# Tuning an antibody against a KTSC domain protein

The target, a KTSC domain-containing protein from Hymenobacter: MIGLRVAQQPRSPREPRLSRQVVDSQLVIKKVKRRPIRSTSLKAVGYEADTLALEIEYRNGRVVRYTGVSEAVYQALLTVPGKALFVEQVLEGSGYEREQVR

The starting antibody Fv: VH: EVQLVESGPALVKPTQTLTLTCSFSGFSPPPFLTMDSWIRQPPGKALEWLALIADIDGRDYITYSSSLKTRLTISKDTSKSQVVLTMTNMDPVDTATYYCAREVYYRDSDNGAFDLWGRGTLVTVSS VL: QPVLTQPPSASGTPGQRVTISCSGSSSNFGDTDVSWYQQVPGTAPKLLIYGNNNRPSGVPDRFSGSKSATSASLAISGLQSEDEADYYCAALESLETGKMVFGGGTKLTVL

Predicted structure:
């Protein structure tokens, strides 16, 4: 096999719940802003570098979040043809921690 | 200056597996995501796209021609700056010049274009 | 039916304008961009036009491209003898797959 290892695996569990005042300060930690992309099944994608979070919004309304995603992977998603196939091969195929958030 | 150089056998017998290598020739390594394709052209006939591979932060992104996908495998070794195409069960109709080409994306387009081509290598499948 | 259809041949005399068409059979053709390649016999193809109508550096401005929802055109003005070559269009099969397809090619003869 030729190629590099997957650069990062998601592995962090959620942090313990914080107090309401500290949580307010940290809960305003960046929401992932999504932008439209040209795809038959995907509607929008977004990335937050501080949390390494990538969100995919599907045209059926589902939103899936992947964590531990490098900015290089996000930029490649914006660049490659066949964006839904990229999600399948790279995002789903690489073992990132994922969560359907809508 | 970057050049693409195809290498592989000039003659293959029917049913054999063809292995082709595309190497960068020239000065500097690619500075960013590279997308490499294989394209073939039977003598006197049209260009046919075969496969694409990109290395995305150590992960492969691969697409294959629908009609040939069961016979094709493409891989990349970024440490050697090489792309390898394997095509199984060769037949005389697969006689063609095989090109490797770099696909580049421009800000003015939603899809890429092949801006750099190797010279091509003729593969003849004996009858 | 091919995804991209080109006339098999075209001709013109020096100084004339010639157009070569590329018709898309897919409903997705209007959503994709077209690139054009020149292939002088015995050589590798060379990129002429990307993104429907943009010329890379080094391509003469007498080459131009255009695109509609169902077809694309390559125009060559001020035709010259060295323009005698095969010309190919290429586009994505669909936005979903990332698979490229080429047209069947047009052999341009300069009379």
């Amino acid at each position: 096999m030729i190629g590099l290892r997957v650069a990062q695996q998601p592995r962090s569990p959620r942090e313990p719940r914080l107090s309401r005042q500290v949580v307010d300060s940290q809960l305003v930690i960046k929401k992932v802003k999504r932008r439209p992309i040209r795809s038959t099944s995907l509607k929008a994608v977004g990335y937050e570098a501080d949390t390494l979070a990538l969100e995919i919004e599907y045209r059926n309304g589902r939103v899936v979040r992947y964590t531990g995603v490098s900015e290089a992977v996000y930029q490649a998603l914006l660049t490659v043809p066949g964006k839904a196939l990229f999600v399948e091969q790279v995002l789903e195929g690489s073992g990132y921690e994922r969560e359907q958030v809508r | 200056e970057v050049q693409l150089v195809e290498s592989g056998p000039a003659l293959v017998k029917p049913t054999q597996t063809l292995t082709l290598t595309c190497s960068f020739s020239g000065f500097s390594p690619p500075p960013f995501l590279t997308m490499d394709s294989w394209i073939r052209q039977p003598p006197g006939k049209a260009l046919e796209w075969l496969a694409l591979i990109a290395d995305i932060d150590g992960r492969d992104y691969i697409t294959y021609s629908s009609s040939l996908k069961t016979r094709l495998t493409i891989s990349k070794d970024t440490s050697k700056s090489q792309v390898v195409l394997t095509m199984t069960n060769m037949d005389p109709v697969d006689t063609a010049t095989y090109y490797c080409a770099r696909e580049v994306y421009y800000r003015d387009s939603d899809n890429g274009a092949f801006d750099l081509w190797g010279r091509g290598t003729l593969v003849t499948v004996s009858s | 039916q091919p995804v991209l259809t080109q006339p098999p041949s075209a001709s013109g005399t020096p100084g004339q304008r010639v157009t070569i068409s590329c018709s898309g059979s897919s409903s997705n053709f209007g959503d994709t961009d077209v690139s054009w390649y020149q292939q002088v016999p015995g050589t590798a193809p060379k990129l002429l036009i990307y993104g429907n109508n943009n010329r890379p550096s080094g391509v003469p401005d007498r080459f131009s491209g255009s695109k509609s929802a169902t077809s694309a055109s390559l125009a060559i003005s001020g035709l010259q003898s060295e323009d005698e070559a095969d010309y190919y269009c290429a586009a994505l099969e669909s936005l979903e797959t990332g698979k490229m397809v080429f047209g069947g090619g047009t052999k341009l003869t300069v009379l």

The site combines a largely hydrophobic helical surface (target A72, V73, A76, L85, F86), the V80–G82 loop and the polar R38–S41 loop. The heavy chain covers the helices, while the light chain meets the polar loop. Numbering runs sequentially along each chain.

Every structure and binding outcome here is a prediction from a modeled interface, not a measurement. Each candidate is compared with the working design, the best so far.

## 1. Light E96→D

Light E96→D is predicted to strengthen binding. In CDR-L3, glutamate hydrogen-bonds to target T40 and S41. As the pose shifts, aspartate also bonds to S39 and the backbone of T40 and S41, and rests against A84. The shorter acid seems to fit this hydroxyl-rich loop more snugly, and it joins the working design.

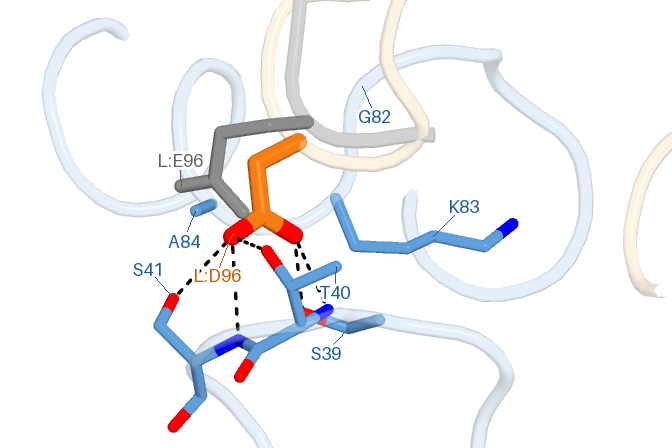
Light E96→D beside target S39–S41 and G82–A84, with the old side chain gray, the new one orange and target residues blue. In every panel, a dashed line is a polar contact in that particular model; a bond that most other predictions lack is treated as absent in the text.

## 2. Heavy L33→K/R107→Y

This pair is predicted to weaken binding. Leucine in CDR-H1 lies against target A76, whereas lysine finds no lasting partner. Heavy Y107 gains a contact with target Q8, but that may not repay trading a hydrophobic contact for a charge.

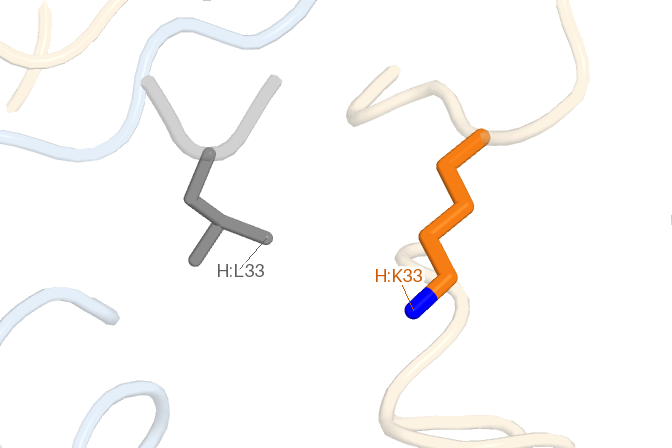
Heavy L33→K, with no target residue near enough to draw.

## 3. Light D31→P/D96→N/G98→Y

Predicted binding weakens sharply, and the complex cannot be modeled reliably enough to read new contacts. The mutations remove the charge of light D96, stiffen a backbone that bonded to target R38, and add bulk beside target P81 and G82. Any of these could be responsible.

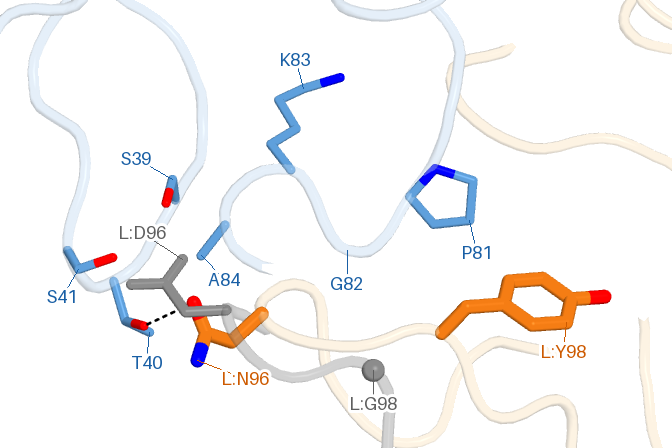
Light D96→N/G98→Y with target S39–S41 and P81–A84.

## 4. Heavy D110→S, light T32→S/G98→Y

Together these are predicted to weaken binding. Heavy S110 gives up a salt bridge to target R38, and light S32 loses a faint contact with it. Light Y98 settles against target P81 and G82, but the pose shifts and the heavy chain loses contacts at A76 and S70. The tyrosine may be acting as a wedge, though it is never tested alone.

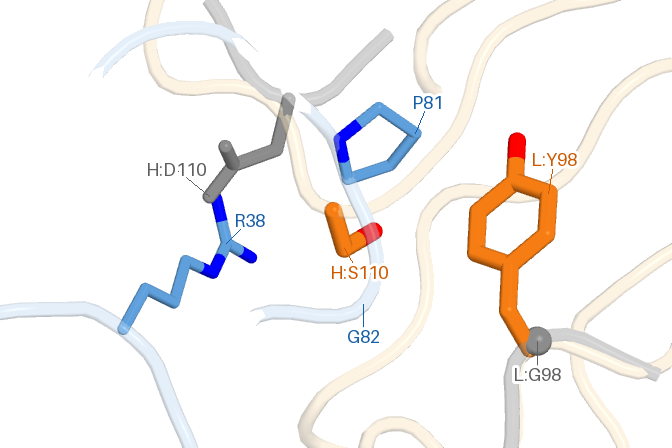
Heavy D110→S and light G98→Y near target R38, P81 and G82.

## 5. Heavy D57→R, light L95→M

The prediction is much weaker binding. In CDR-H2, arginine lies along target A72 and V73 without the aspartate's hydrogen bond to S70. Light M95 contacts target R38 instead of S39 and T40. The charge reversal is a plausible culprit, but these modest contact changes don't explain so large a drop.

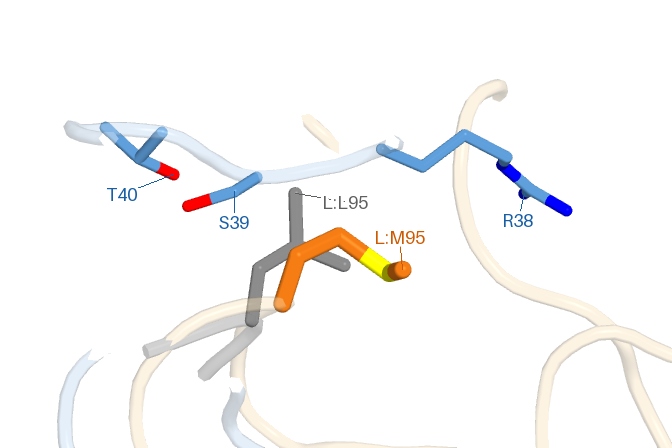
Light L95→M beside target R38, S39 and T40.

## 6. Light T97→H

Predicted binding is essentially unchanged. Both threonine and histidine only graze target G82 and L85, suggesting a peripheral position. The working design keeps threonine.

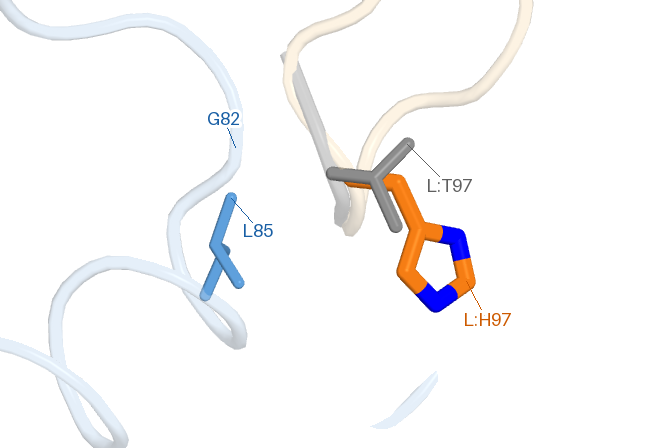
Light T97→H near target G82 and L85.

## 7. Light D96→S

Serine here is predicted to weaken binding. It still touches target T40, but the hydrogen bonds to S39–S41 disappear. The pose shifts, also breaking the salt bridge from light D33 to target R38. A small hydroxyl apparently cannot replace a carboxylate, which accepts several hydrogen bonds at once.

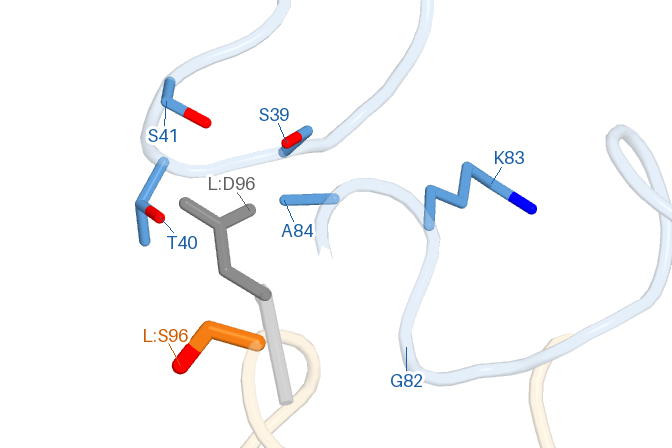
Light D96→S with target S39–S41 and G82–A84.

## 8. Heavy Y106→F/R107→E

These CDR-H3 mutations are predicted to strengthen binding. Neither original residue holds a steady contact, but phenylalanine meets target L4 and glutamate meets R5, sensible hydrophobic and charge pairings. The pose also shifts, bringing heavy F32 against target A72 while heavy D57 releases S70, so the gain may be partly indirect. Both mutations carry forward.

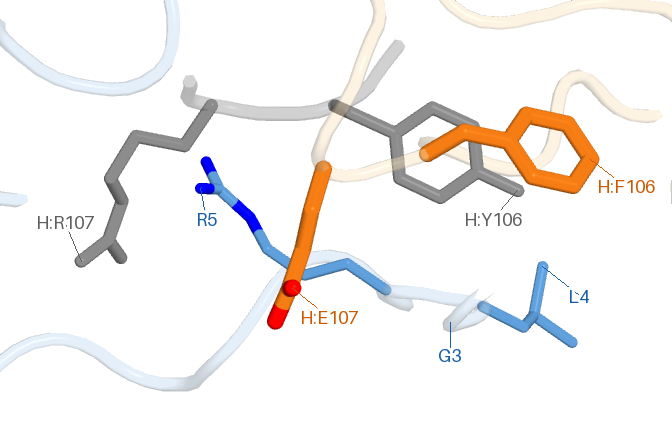
Heavy Y106→F/R107→E near target G3, L4 and R5.

## 9. Heavy M35→F/F106→V

This candidate is predicted to weaken binding. Heavy position 35 moves from target T79 and V80 to V80 and P81, while heavy V106 trades target L4 for R5. Heavy L52 loses its contact with P81, perhaps because a rigid ring crowds a spot that flexible methionine fits.

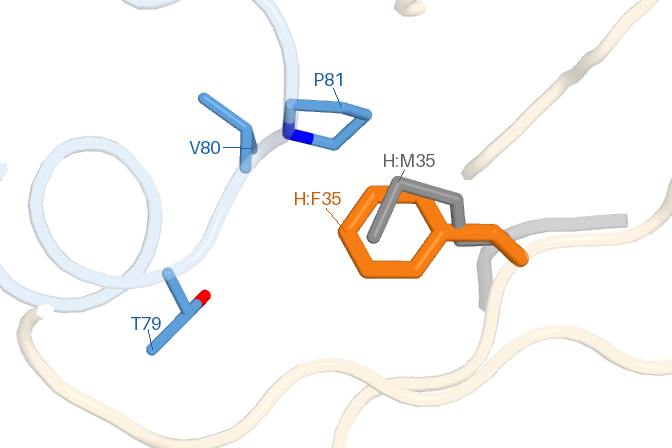
Heavy M35→F beside target T79, V80 and P81.

## 10. Heavy Y61→S/D108→L

Modeled binding weakens dramatically. The CDR-H2 tyrosine nestles among target V80, P81, L85, F86 and Q89 and hydrogen-bonds to the backbone of P81 and G82. Serine barely reaches this patch, and the pose shifts. Since heavy D108 only brushes target I2 before leucine replaces it, the lost tyrosine is the likelier cause.

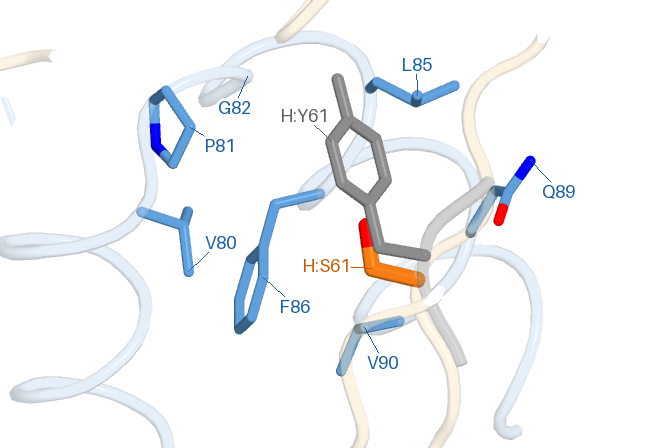
Heavy Y61→S amid target V80–G82, L85, F86, Q89 and V90.

## 11. Heavy Y105→W/D110→A, light L95→P

Predicted binding holds about level, so the working design stands. Heavy W105 keeps tyrosine's contact with target T79 and swaps A7 for P81. Heavy A110 forfeits the salt bridge to target R38, while light P95 gains backbone hydrogen bonds with target G82 and K83. Gains and losses may cancel.

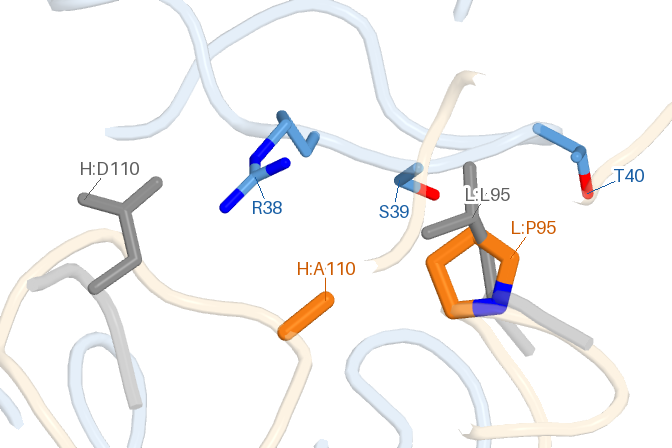
Light L95→P and heavy D110→A near target R38–T40.

## 12. Heavy D57→E/D110→A, light L95→P

This combination is predicted to strengthen binding, and all three mutations are kept. Heavy D57 only skims target A72, whereas the longer glutamate rests on it and hydrogen-bonds to S70. Light P95 forms a backbone bond with target G82. Heavy A110 touches target R38 without a salt bridge, and heavy D108 gains one with R35. Comparison with candidate 11 points toward glutamate, although the two also differ at heavy 105.

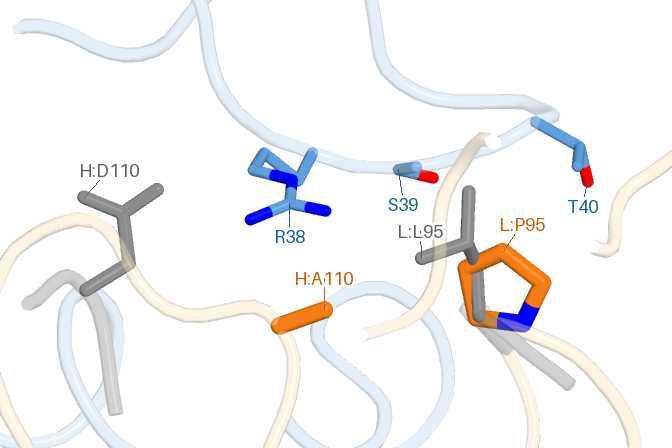
Light L95→P and heavy D110→A beside target R38, S39 and T40.

## 13. Heavy D60→N, light D31→L

Stronger binding is predicted, and both mutations enter the working design. The contacts offer little explanation: heavy N60 stays near target Q89 and now skims V90, while light L31 loses the backbone bond to target R38 and only brushes R38–T40. Removing two acids that form no salt bridges might lower the cost of shedding water.

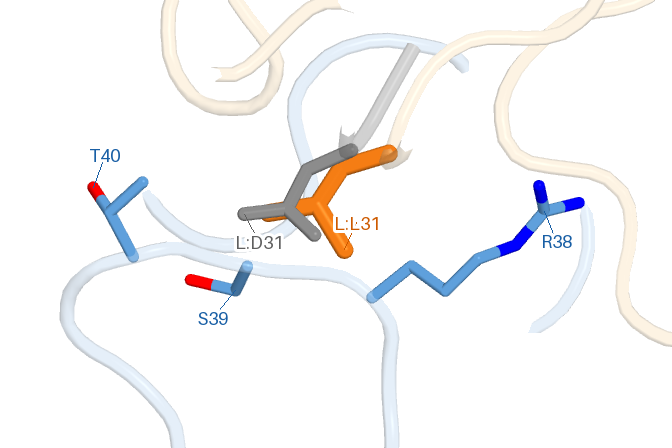
Light D31→L near target R38, S39 and T40.

## 14. Heavy F32→P/Y105→W, light S94→N

These leave predicted binding about the same and are not kept. Heavy P32 loses phenylalanine's contact with target A72, heavy W105 covers target T79 as tyrosine does, and light N94 comes just within reach of target T40. New CDR-L3 backbone bonds to target K83 and A84 may offset the loss.

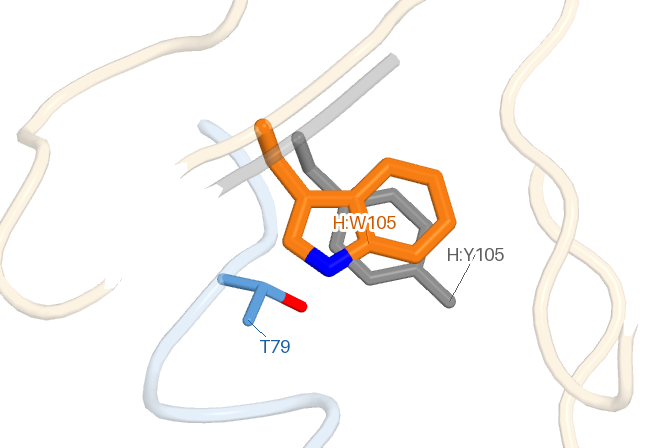
Heavy Y105→W beside target T79.

## 15. Heavy N60→L

Leucine makes no clear difference to predicted binding, so asparagine stays. Both sit at the fringe of target Q89 and V90. Heavy E57 loses its bond to target S70 while heavy E107 gains a contact with L78, suggesting that this hydrogen bond is not essential.

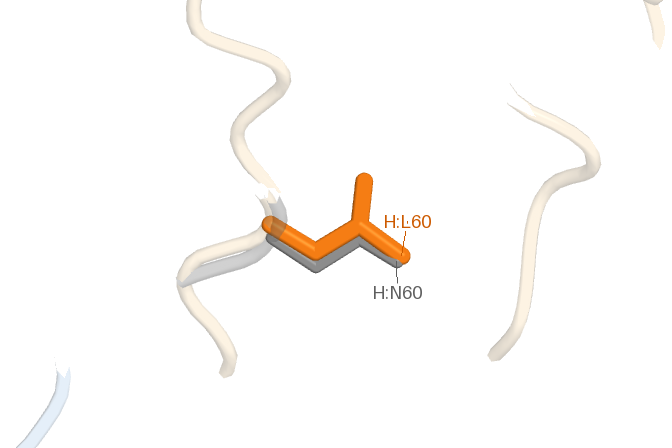
Heavy N60→L, with no target residue within drawing range.

## 16. Heavy E57→H/R59→F, light L92→Y

This trio is predicted to weaken binding severely. Heavy H57 loses the bond to target S70 and barely meets A72. Heavy F59 touches target S94 but cannot reproduce arginine's hydrogen bonds to S94 and Y96. Light Y92 keeps leucine's contact with target P81, yet the pose shifts and heavy L52 loses its own. Both the lost polar pairings and the added bulk could contribute.

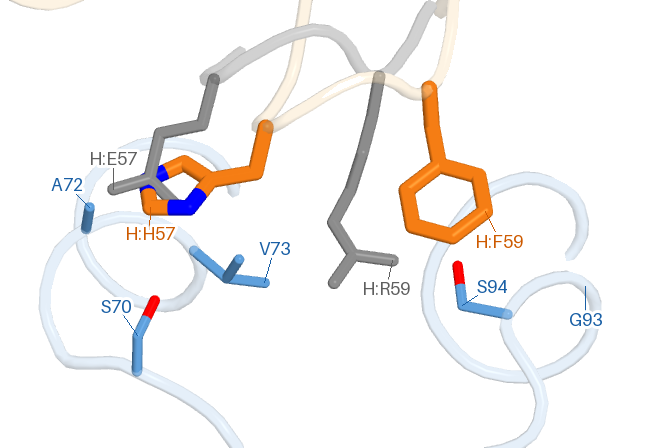
Heavy E57→H/R59→F near target S70, A72, V73, G93 and S94.

## What this target wants

Candidate 13 is the best overall, predicted to bind far more strongly than the start, with a confidently modeled interface. It carries heavy D57→E/D60→N/Y106→F/R107→E/D110→A and light D31→L/L95→P/E96→D.

Its sequence: VH: EVQLVESGPALVKPTQTLTLTCSFSGFSPPPFLTMDSWIRQPPGKALEWLALIADIEGRNYITYSSSLKTRLTISKDTSKSQVVLTMTNMDPVDTATYYCAREVYFEDSANGAFDLWGRGTLVTVSS VL: QPVLTQPPSASGTPGQRVTISCSGSSSNFGLTDVSWYQQVPGTAPKLLIYGNNNRPSGVPDRFSGSKSATSASLAISGLQSEDEADYYCAALESPDTGKMVFGGGTKLTVL

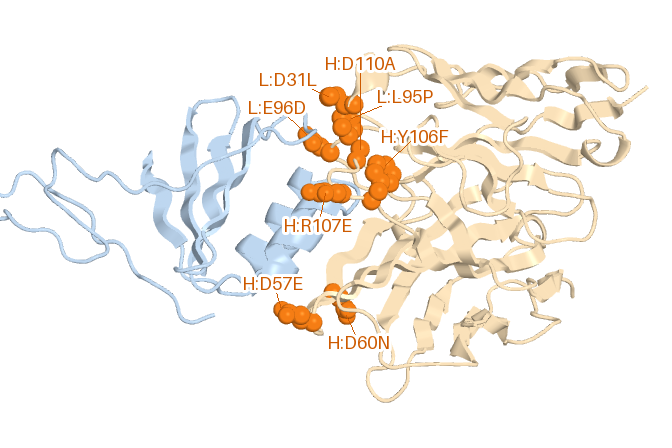
The final complex, with the target pale blue, the antibody pale orange and mutated side chains as orange spheres.

The predictions favor two anchors. Heavy Y61 supplies a ring for the hydrophobic patch around target V80, L85 and F86, plus a hydroxyl for the nearby backbone. Light D96 supplies a short acid for target S39–S41, outperforming glutamate and serine.

Around them, the models favor aliphatic side chains at heavy 33, 35, 52 and 56 and light 92, covering target A72, V73, A76, V80 and P81, with an aromatic at heavy 105 over T79. Polar support comes from heavy E57 at target S70, heavy R59 at target S94 and Y96, and the acids heavy D108 and light D33 at target R35 and R38. Heavy F106 and E107 help as a pair, though their contacts with the target's N-terminus do not persist.

The predictions argue most clearly against shrinking either anchor. With less certainty, since these mutations come in groups, they also disfavor positive charge at heavy 33 or 57, replacing heavy R59 with a hydrophobic ring, and crowding target P81 with new aromatics at heavy 35 or light 92 or 98.